The target is a DUF4194 domain-containing protein from Pseudomonadota, possibly just one domain of it.

Target sequence: MTTPNPLTPQLAQMPALAELFRLFLSGKHLNRTAEPALWAELEQQEAGYVGLFAALGFELRMDARGFAWFHNTDASSNIGKVSRQLALLFMVIFDTQANAGKALQRFTDWLIDREWLAEVHEQQKDLLDAEGLSPDGLIDLLGRASTLGFAVAEPAGWRLLPAVCRYLDHFEGLAAASRDDGNEADAGPEENADDVLNDEESD

Starting nanobody (numbered sequentially along the chain): EVQLVESGGGLVQPGGSLRLSCAASGGTKNYFFQGWFRQAPGKEREFVAAIISIGGITAYADSVKGRFTISADNSKNTAYLQMNSLKPEDTAVYYCAKKPLFSPLDWGQGTLVTVSS

Modelled complex:
């Protein structure tokens, strides 16, 4: 039997613990640029949060580029489908911008609006039709990306958040391997992308 | 430079099976998307099946679901389309298409599949 106590002395130094846990448990990525106060709390107590969440069975991952998430080893089938569609969404966005000569490292500067997405859809129609993704479907995916901390909605459209680096790193790795030797892409899906492409779905 | 070469087409009776192959020659690339499209006489090209290398995700046109299976053998740099329970309406030229990141789709020359008694 324990006496009710809102916080122990160590937990009193973690005032955002409940908020951070609910955020990560929902599958959302925390980005320094979008939620700087929560980021500062997490960063100041990083080892404590990592250890506490690990004791609860959750693996907190933090990237030096300013984003964090729970590594999900028990993804549901719905999460698997969304991860697949998000990979395609980001691939067509980055592919389109690369072909337009834009520096991919500056992706957080891009404004993504409905008109531009319709053009992307037309240019990439064969790929997007394979997933059944209409232009309105891409809009819906950006909404889901926002829920997961990959994008933020603005009055004029959306902007991508640093957490999208999980996808971009994988895409650039594929492109670099082709450029280096031009052979042997037989590693299959990248192990480094398993957190991003949570592919437990099999229909 | 890089060329995709389809093989495995031919004449087959209704209900029969064929396996199409698509091999890259003249070099290799890491492909994000590998797929098959088809074009029947007088019709527009239509999507048939695809595999997205990230996650091994597959997609199929409704008209072929349950009958066709796409796969890839990265060690041979080859994509395959297993076509079962073929119907006369599957008669078409089948084109392999592969999408490298940051480059346009690479297309093959096509292979004819005829399903007829």
């Amino acid at each position: 039997m324990t006496t009710p106590n809102p916080l122990t002395p160590q937990l009193a130094q973690m005032p955002a613990l409940a908020e951070l846990f609910r955020l990560f448990l929902s599958g959302k990525h925390l980005n320094r640029t979008a939620e700087p106060a929560l980021w500062a709390e997490l960063e100041q107590q990083e080892a404590g949060y990592v250890g506490l969440f690990a004791a609860l069975g959750f693996e907190l991952r933090m990237d030096a580029r300013g984003f964090a998430w729970f590594h999900n080893t028990d993804a549901s089938s719905n999460i698997g489908k969304v991860s697949r569609q998000l990979a395609l969404l980001f691939m067509v966005i980055f592919d389109t911008q690369a072909n337009a000569g834009k520096a991919l490292q500056r992706f957080t500067d891009w404004l993504i609006d409905r008109e531009w997405l319709a053009e992307v859809h037309e240019q990439q129609k064969d790929l997007l039709d394979a997933e059944g993704l209409s232009p309105d479907g891409l809009i819906d995916l950006l909404g889901r990306a926002s829920t997961l901390g990959f994008a933020v909605a603005e009055p004029a459209g959306w902007r991508l958040l640093p957490a999208v680096c999980r996808y971009l790193d994988h895409f650039e790795g594929l492109a670099a391997a082709s450029r280096d030797d031009g052979n042997e892409a037989d590693a299959g899906p990248e192990e480094n992308a398993d957190d991003v492409l949570n592919d437990e779905e099999s229909d | 430079e890089v060329q995709l070469v389809e093989s495995g087409g031919g004449l087959v009776q209704p209900g029969g099976s064929l396996r199409l192959s698509c091999a890259a020659s003249g070099g290799t690339k890491n492909y994000f998307f590998q797929g098959w499209f088809r074009q029947a006489p007088g019709k527009e090209r239509e999507f048939v099946a695809a595999i997205i290398s990230i996650g091994g995700i597959t997609a199929y046109a409704d008209s072929v679901k349950g009958r066709f299976t796409i796969s890839a053998d990265n060690s041979k740099n080859t994509a395959y389309l297993q076509m079962n329970s073929l119907k006369p309406e599957d008669t078409a030229v089948y084109y392999c298409a592969k999408k490298p990141l940051f480059s346009p789709l690479d297309w093959g020359q096509g292979t004819l599949v005829t399903v007829s008694s």

Nothing here was measured: every structure and every effect on binding is a computed prediction.

## Mutant 1: K99→N

The predicted consequence of K99→N, in the binder's CDR3, was weaker binding than the starting design, the first incumbent. K99 had formed a salt bridge with D95 on a target helix, and the mutant could not be placed reliably on the target. Asparagine is neutral and shorter than lysine, so losing that charge pair was the likely cause.

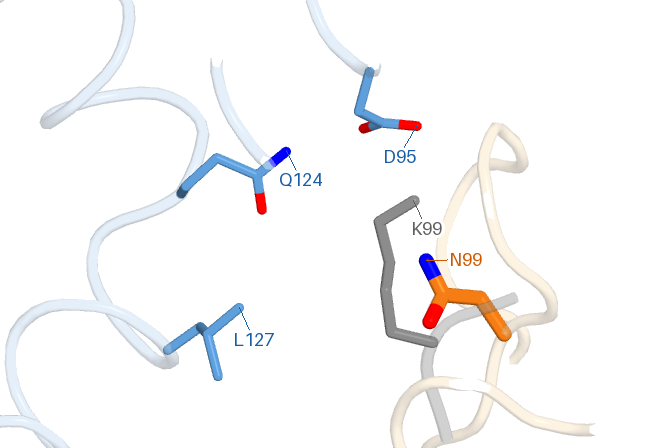
Binder K99→N beside target D95, Q124 and L127, with the old side chain gray, the new one orange and target residues blue. Throughout, dashed lines are the polar contacts of just the one model drawn; the discussion ignores those that don't recur across predictions.

## Mutant 2: F33→W and F102→V

Given F33→W in CDR1 and F102→V in CDR3, the mutant was expected to fall short of the incumbent. F33 had rested against target L127. F102 had touched target F94, D95, A98, L104 and A175, with a backbone hydrogen bond to D95. No dependable complex emerged. Valine could hardly span the same surface, but the bulkier tryptophan may also have hurt.

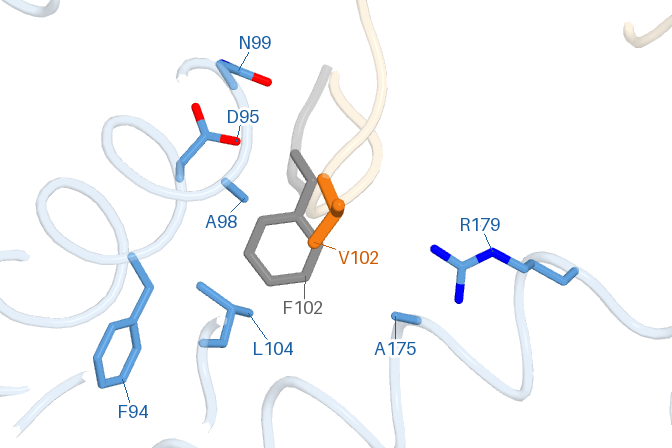
Binder F102→V with target F94, D95, A98, L104 and A175.

## Mutant 3: L101→N

When L101→N was introduced into CDR3, predicted binding declined. The leucine had sat against target M91, F171 and L174, while the mutant's position was too uncertain to read contacts from. Those three side chains are nonpolar, so an amide would probably give up its bonds to water and get little in return.

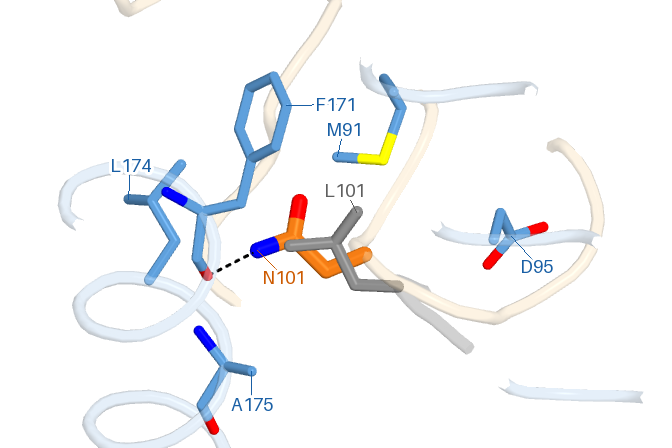
Binder L101→N with target M91, F171 and L174.

## Mutant 4: S103→G

With S103→G in CDR3, modelled binding went down. The serine had only grazed target D95, yet the mutant found no well-defined placement. So faint a contact does not explain the result, although glycine might have loosened the loop carrying binder L101 and F102.

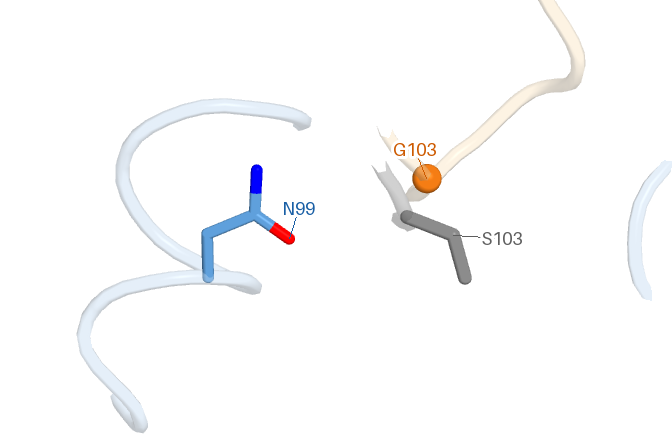
Binder S103→G near target N99.

## Mutant 5: G55→L

The computed consequence of G55→L in CDR2 was stronger binding, and this mutant became the incumbent. Glycine had made no lasting contact, whereas leucine reached target L88 and M91, plausibly covering nonpolar helix surface that had gone unused.

The binder also shifted on the target. Its K29 picked up target S178, its I57 picked up E131 and its F102 picked up F171, while its I54 let go of F171. Some of the benefit may have come from that rearrangement.

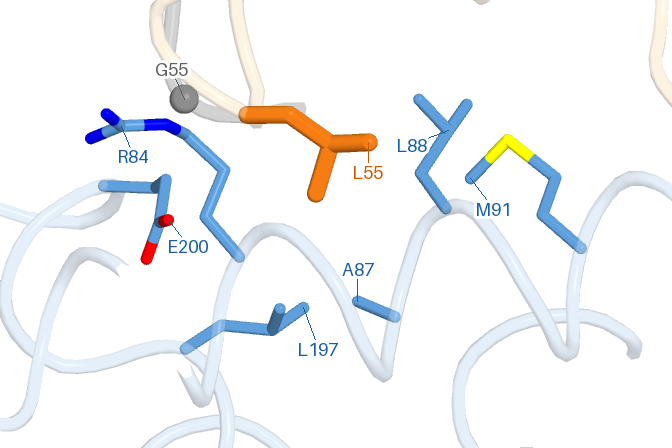
Binder G55→L with target A87, L88 and M91, the old binder overlaid on the new pose.

## Mutant 6: I52→L and S103→G

Given I52→L in CDR2 and S103→G in CDR3, the mutant was expected to roughly equal the incumbent. Leucine kept the isoleucine's contact with target L127. Serine had brushed target D95 and N99, and glycine brushed only N99. Such small differences fit the tie, and neither swap was kept. The glycine had been unfavorable alone in the starting design, so its effect apparently depended on context.

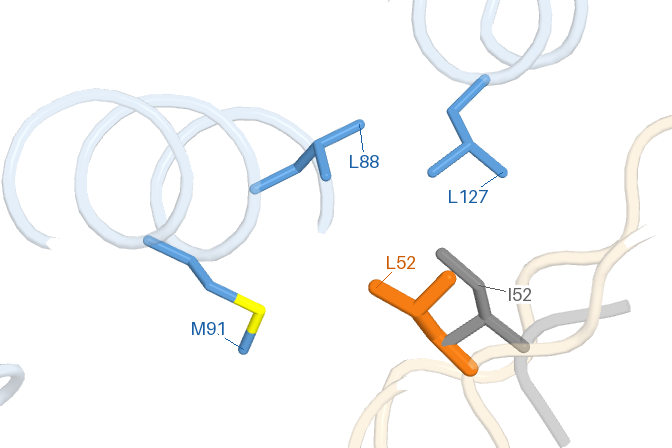
Binder I52→L with target L88, M91 and L127.

## Mutant 7: I54→Y

When I54→Y was introduced into CDR2, predicted binding improved, making this the new incumbent alongside the retained L55. Isoleucine had touched target H170 and L174. Tyrosine held both and added M91. Its longer, flat side chain seemed able to bridge two helical stretches of the target, meeting a methionine that binder L55 and L101 also used.

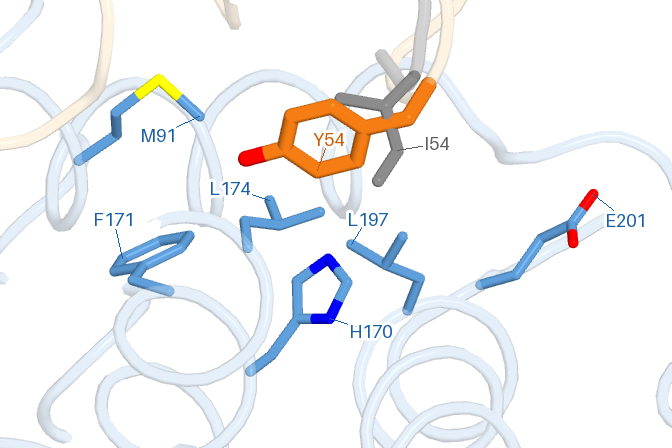
Binder I54→Y with target M91, H170, F171 and L174.

## Mutant 8: L101→Q

With L101→Q in CDR3, predicted binding dropped sharply. In place of the leucine's contacts with target M91, F171 and L174, there was no trustworthy arrangement of the two proteins. Glutamine reaches farther than asparagine, yet both were unfavorable, which pointed to polarity as the problem in this greasy patch.

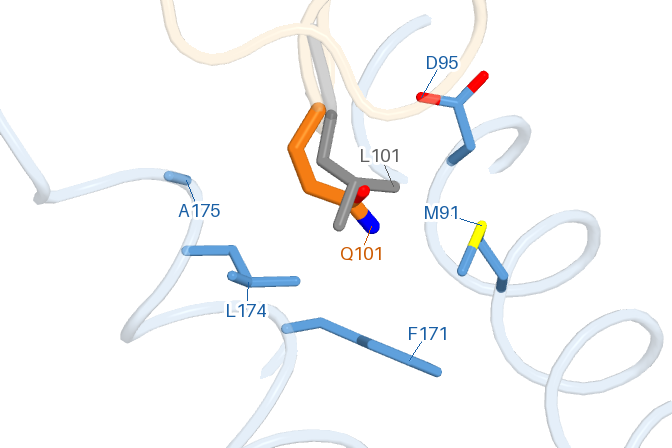
Binder L101→Q with target M91, F171 and L174.

## Mutant 9: I52→L

The modelled consequence of I52→L on its own was weaker binding. Both isomers touched target L127, but in the mutant, nearby binder Y54 lost target H170. Moving the side chain's branch point may have nudged CDR2. The earlier tie had involved I54 and the glycine swap, so either difference could account for the contrast.

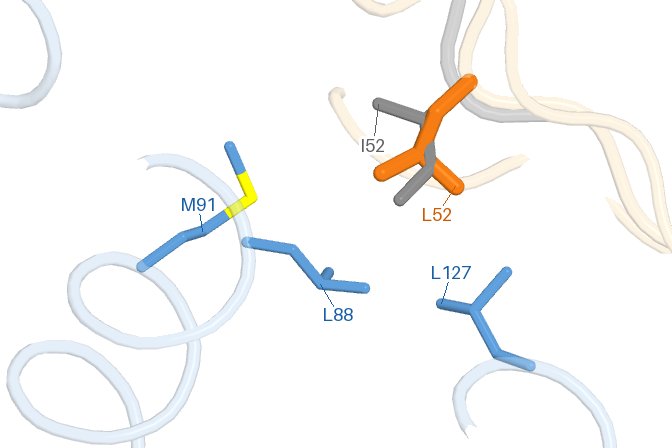
Binder I52→L, as a single swap, with target L88, M91 and L127.

## Mutant 10: T28→S

Given T28→S in CDR1, the mutant was expected to bind about as well as the incumbent, which stayed in place. Threonine had skimmed target S178 and D180, and serine skimmed only S178. The swap kept the hydroxyl and removed a methyl group, which evidently mattered little at the rim of the interface.

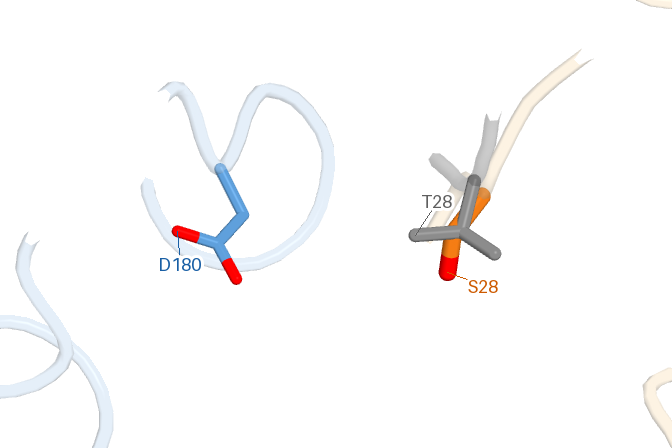
Binder T28→S near target D180.

## Mutant 11: Y54→S

When Y54→S was introduced into CDR2, computed binding declined. Tyrosine had lain against target M91, H170 and L174, whereas serine made only glancing contact with L174, A193 and L197. A hydroxyl alone did not replace tyrosine, suggesting that the ring's reach and surface were needed.

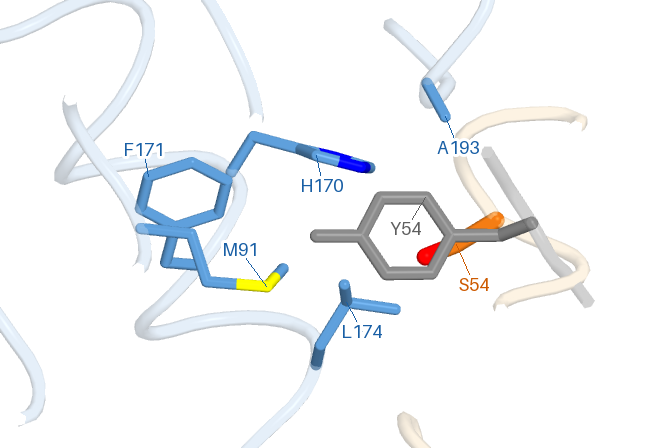
Binder Y54→S with target M91, H170, L174 and A193.

## Mutant 12: I57→F and F102→A

With I57→F in CDR2 and F102→A in CDR3, predicted binding fell steeply. I57 had touched target R84, L88 and E131. F102 had covered target F94, D95, A98, L104, F171, E172 and A175, and the mutant gave no reliable complex. Removing a ring with so many neighbors was the obvious suspect, but the pair could not show how much each swap cost.

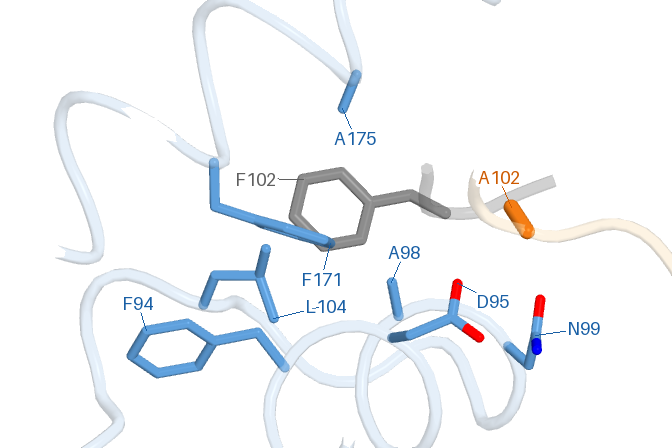
Binder F102→A with target F94, D95, A98, L104, F171 and A175.

## Mutant 13: I57→F

The predicted consequence of I57→F alone was weaker binding. Phenylalanine kept target R84 and E131 but lost L88. Elsewhere, binder F33 and F47 gained target A130, and binder F37 took over D126 from F47, while binder K29 and N30 lost S178 and A177, respectively.

The larger ring may have tilted the binder away from its CDR1 contacts. This loss was milder than the double mutant's, implying that F102→A had done additional damage.

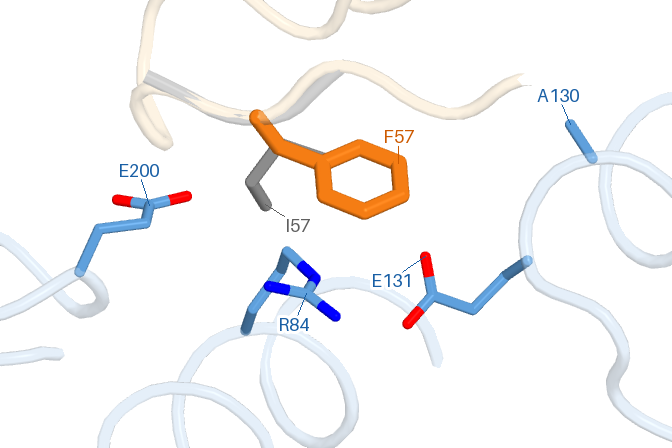
Binder I57→F with target R84, A130 and E131, the old binder superimposed on the new pose.

## Mutant 14: F33→Y and L105→P

Given F33→Y in CDR1 and L105→P in CDR3, the mutant was expected to surpass the incumbent by a wide margin, and both swaps were carried forward. Phenylalanine had pressed against target L127, while tyrosine only grazed Q124 and L127. Neither residue at binder position 105 made steady target contact.

The swapped residues' own contacts therefore did not explain the gain. However, binder F32 gained target L88 and V92, and binder N30 traded packing against A177 and S178 for L174. Proline may have stiffened CDR3, or tyrosine may have repositioned CDR1, but neither was tried alone.

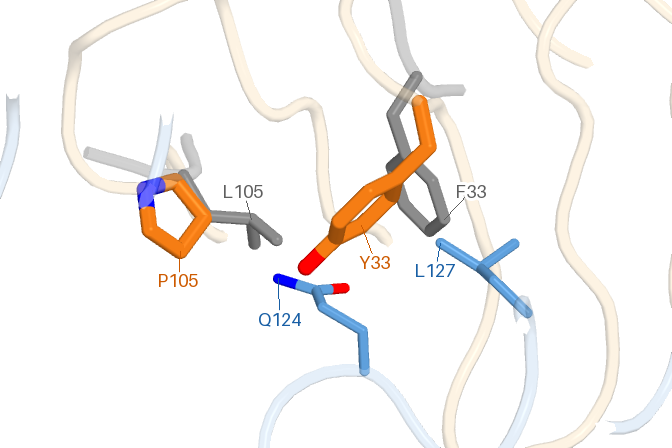
Binder F33→Y and L105→P, with target Q124 and L127.

## Mutant 15: Y54→I

When Y54→I restored the original CDR2 residue, predicted binding declined markedly. In this incumbent, tyrosine had touched target M91, H170 and L174 and also hydrogen-bonded to H170. Isoleucine only packed against H170.

Binder I57 gained target L88, but binder N30 lost L174, and binder F32 lost L88 and V92. Tyrosine thus appeared to steady the wider interface through a combination of ring and hydroxyl that neither isoleucine nor serine offered.

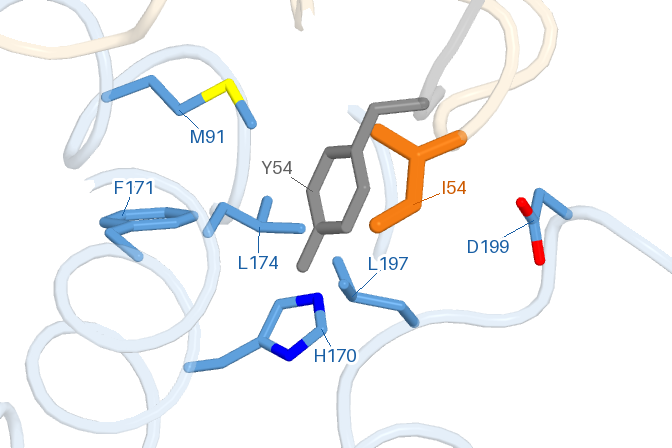
Binder Y54→I with target M91, H170, F171 and L174.

## Mutant 16: G27→M

With G27→M in CDR1, modelled binding went down. Glycine had lightly touched target S178 and D181, and methionine did no more than brush D180 and D181. Binder N30 gained packing against target S178 and binder I57 gained L88, but binder F32 lost L88, V92 and L127. The acidic edge offered methionine little, and replacing a flexible glycine may have bent CDR1 enough to displace F32.

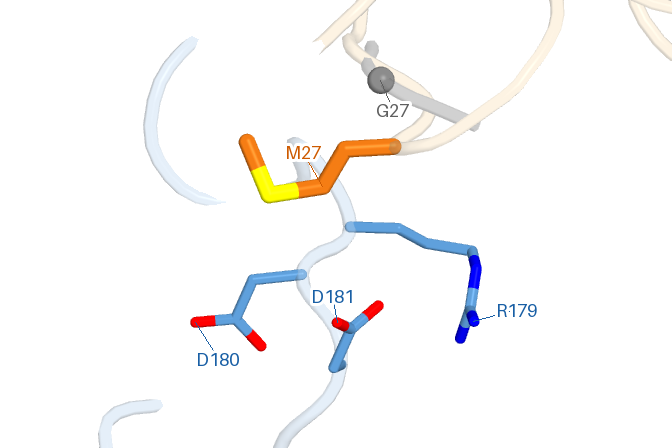
Binder G27→M near target R179, D180 and D181, the old binder laid over the new pose.

## Mutant 17: K99→N

The computed consequence of K99→N in this later background was much weaker binding. The salt bridge to target D95 vanished, and asparagine found no steady partner. As with Y54→I, binder I57 gained target L88, while binder N30 lost L174 and binder F32 lost L88 and V92. The charge pair probably helped hold the surrounding nonpolar contacts in register.

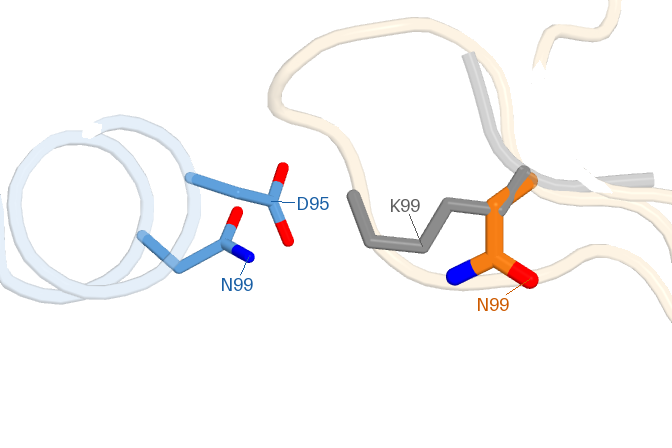
Binder K99→N with target D95 and N99.

## The overall best design

Mutant 14 was the best overall, carrying F33→Y, I54→Y, G55→L and L105→P. It was predicted to bind far better than the starting nanobody, and its interface was modelled with confidence.

Final sequence: EVQLVESGGGLVQPGGSLRLSCAASGGTKNYFYQGWFRQAPGKEREFVAAIISYLGITAYADSVKGRFTISADNSKNTAYLQMNSLKPEDTAVYYCAKKPLFSPPDWGQGTLVTVSS

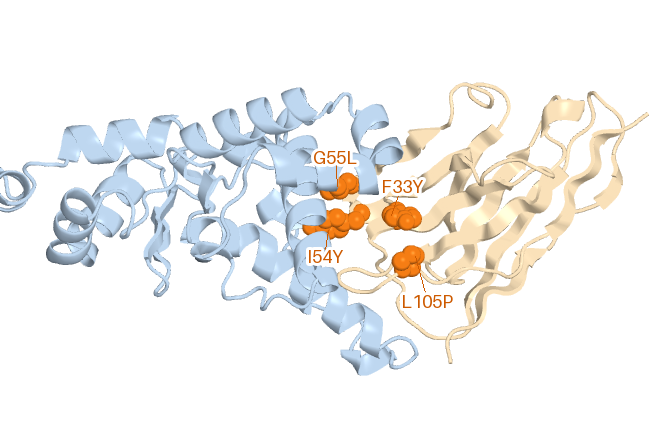
The whole final complex, with the target pale blue, the binder pale orange and side chains that differ from the start as orange spheres.

## What this target wants

The predictions favored covering a largely nonpolar helical surface around target L88, M91, V92, F171 and L174. On the binder, that meant leucines at 55 and 101, F32 spanning target L88 through D95 as well as L127, and a large ring at 102 beside target F94, A98 and A175. Binder position 54 did best with tyrosine, which combined packing with a hydrogen bond to target H170. Position 99 favored lysine, with the charge and reach to pair with target D95.

Around that core, the predictions preferred the binder's isoleucines at 52 and 57, against target L127 and R84/E131, respectively. Binder T28 and N30 supplied hydrogen bonds at target S178 and L174, and serine had been tolerated at 28. Y33 and P105 were favored as a pair, apparently through indirect effects.

The swaps to avoid, on these predictions, were an amide at binder position 99 or 101, a smaller residue at 54, phenylalanine at 57 and methionine at 27. Shrinking F102 also looked costly, though it was only tried alongside other swaps, and leucine at 52 and glycine at 103 never improved on an incumbent.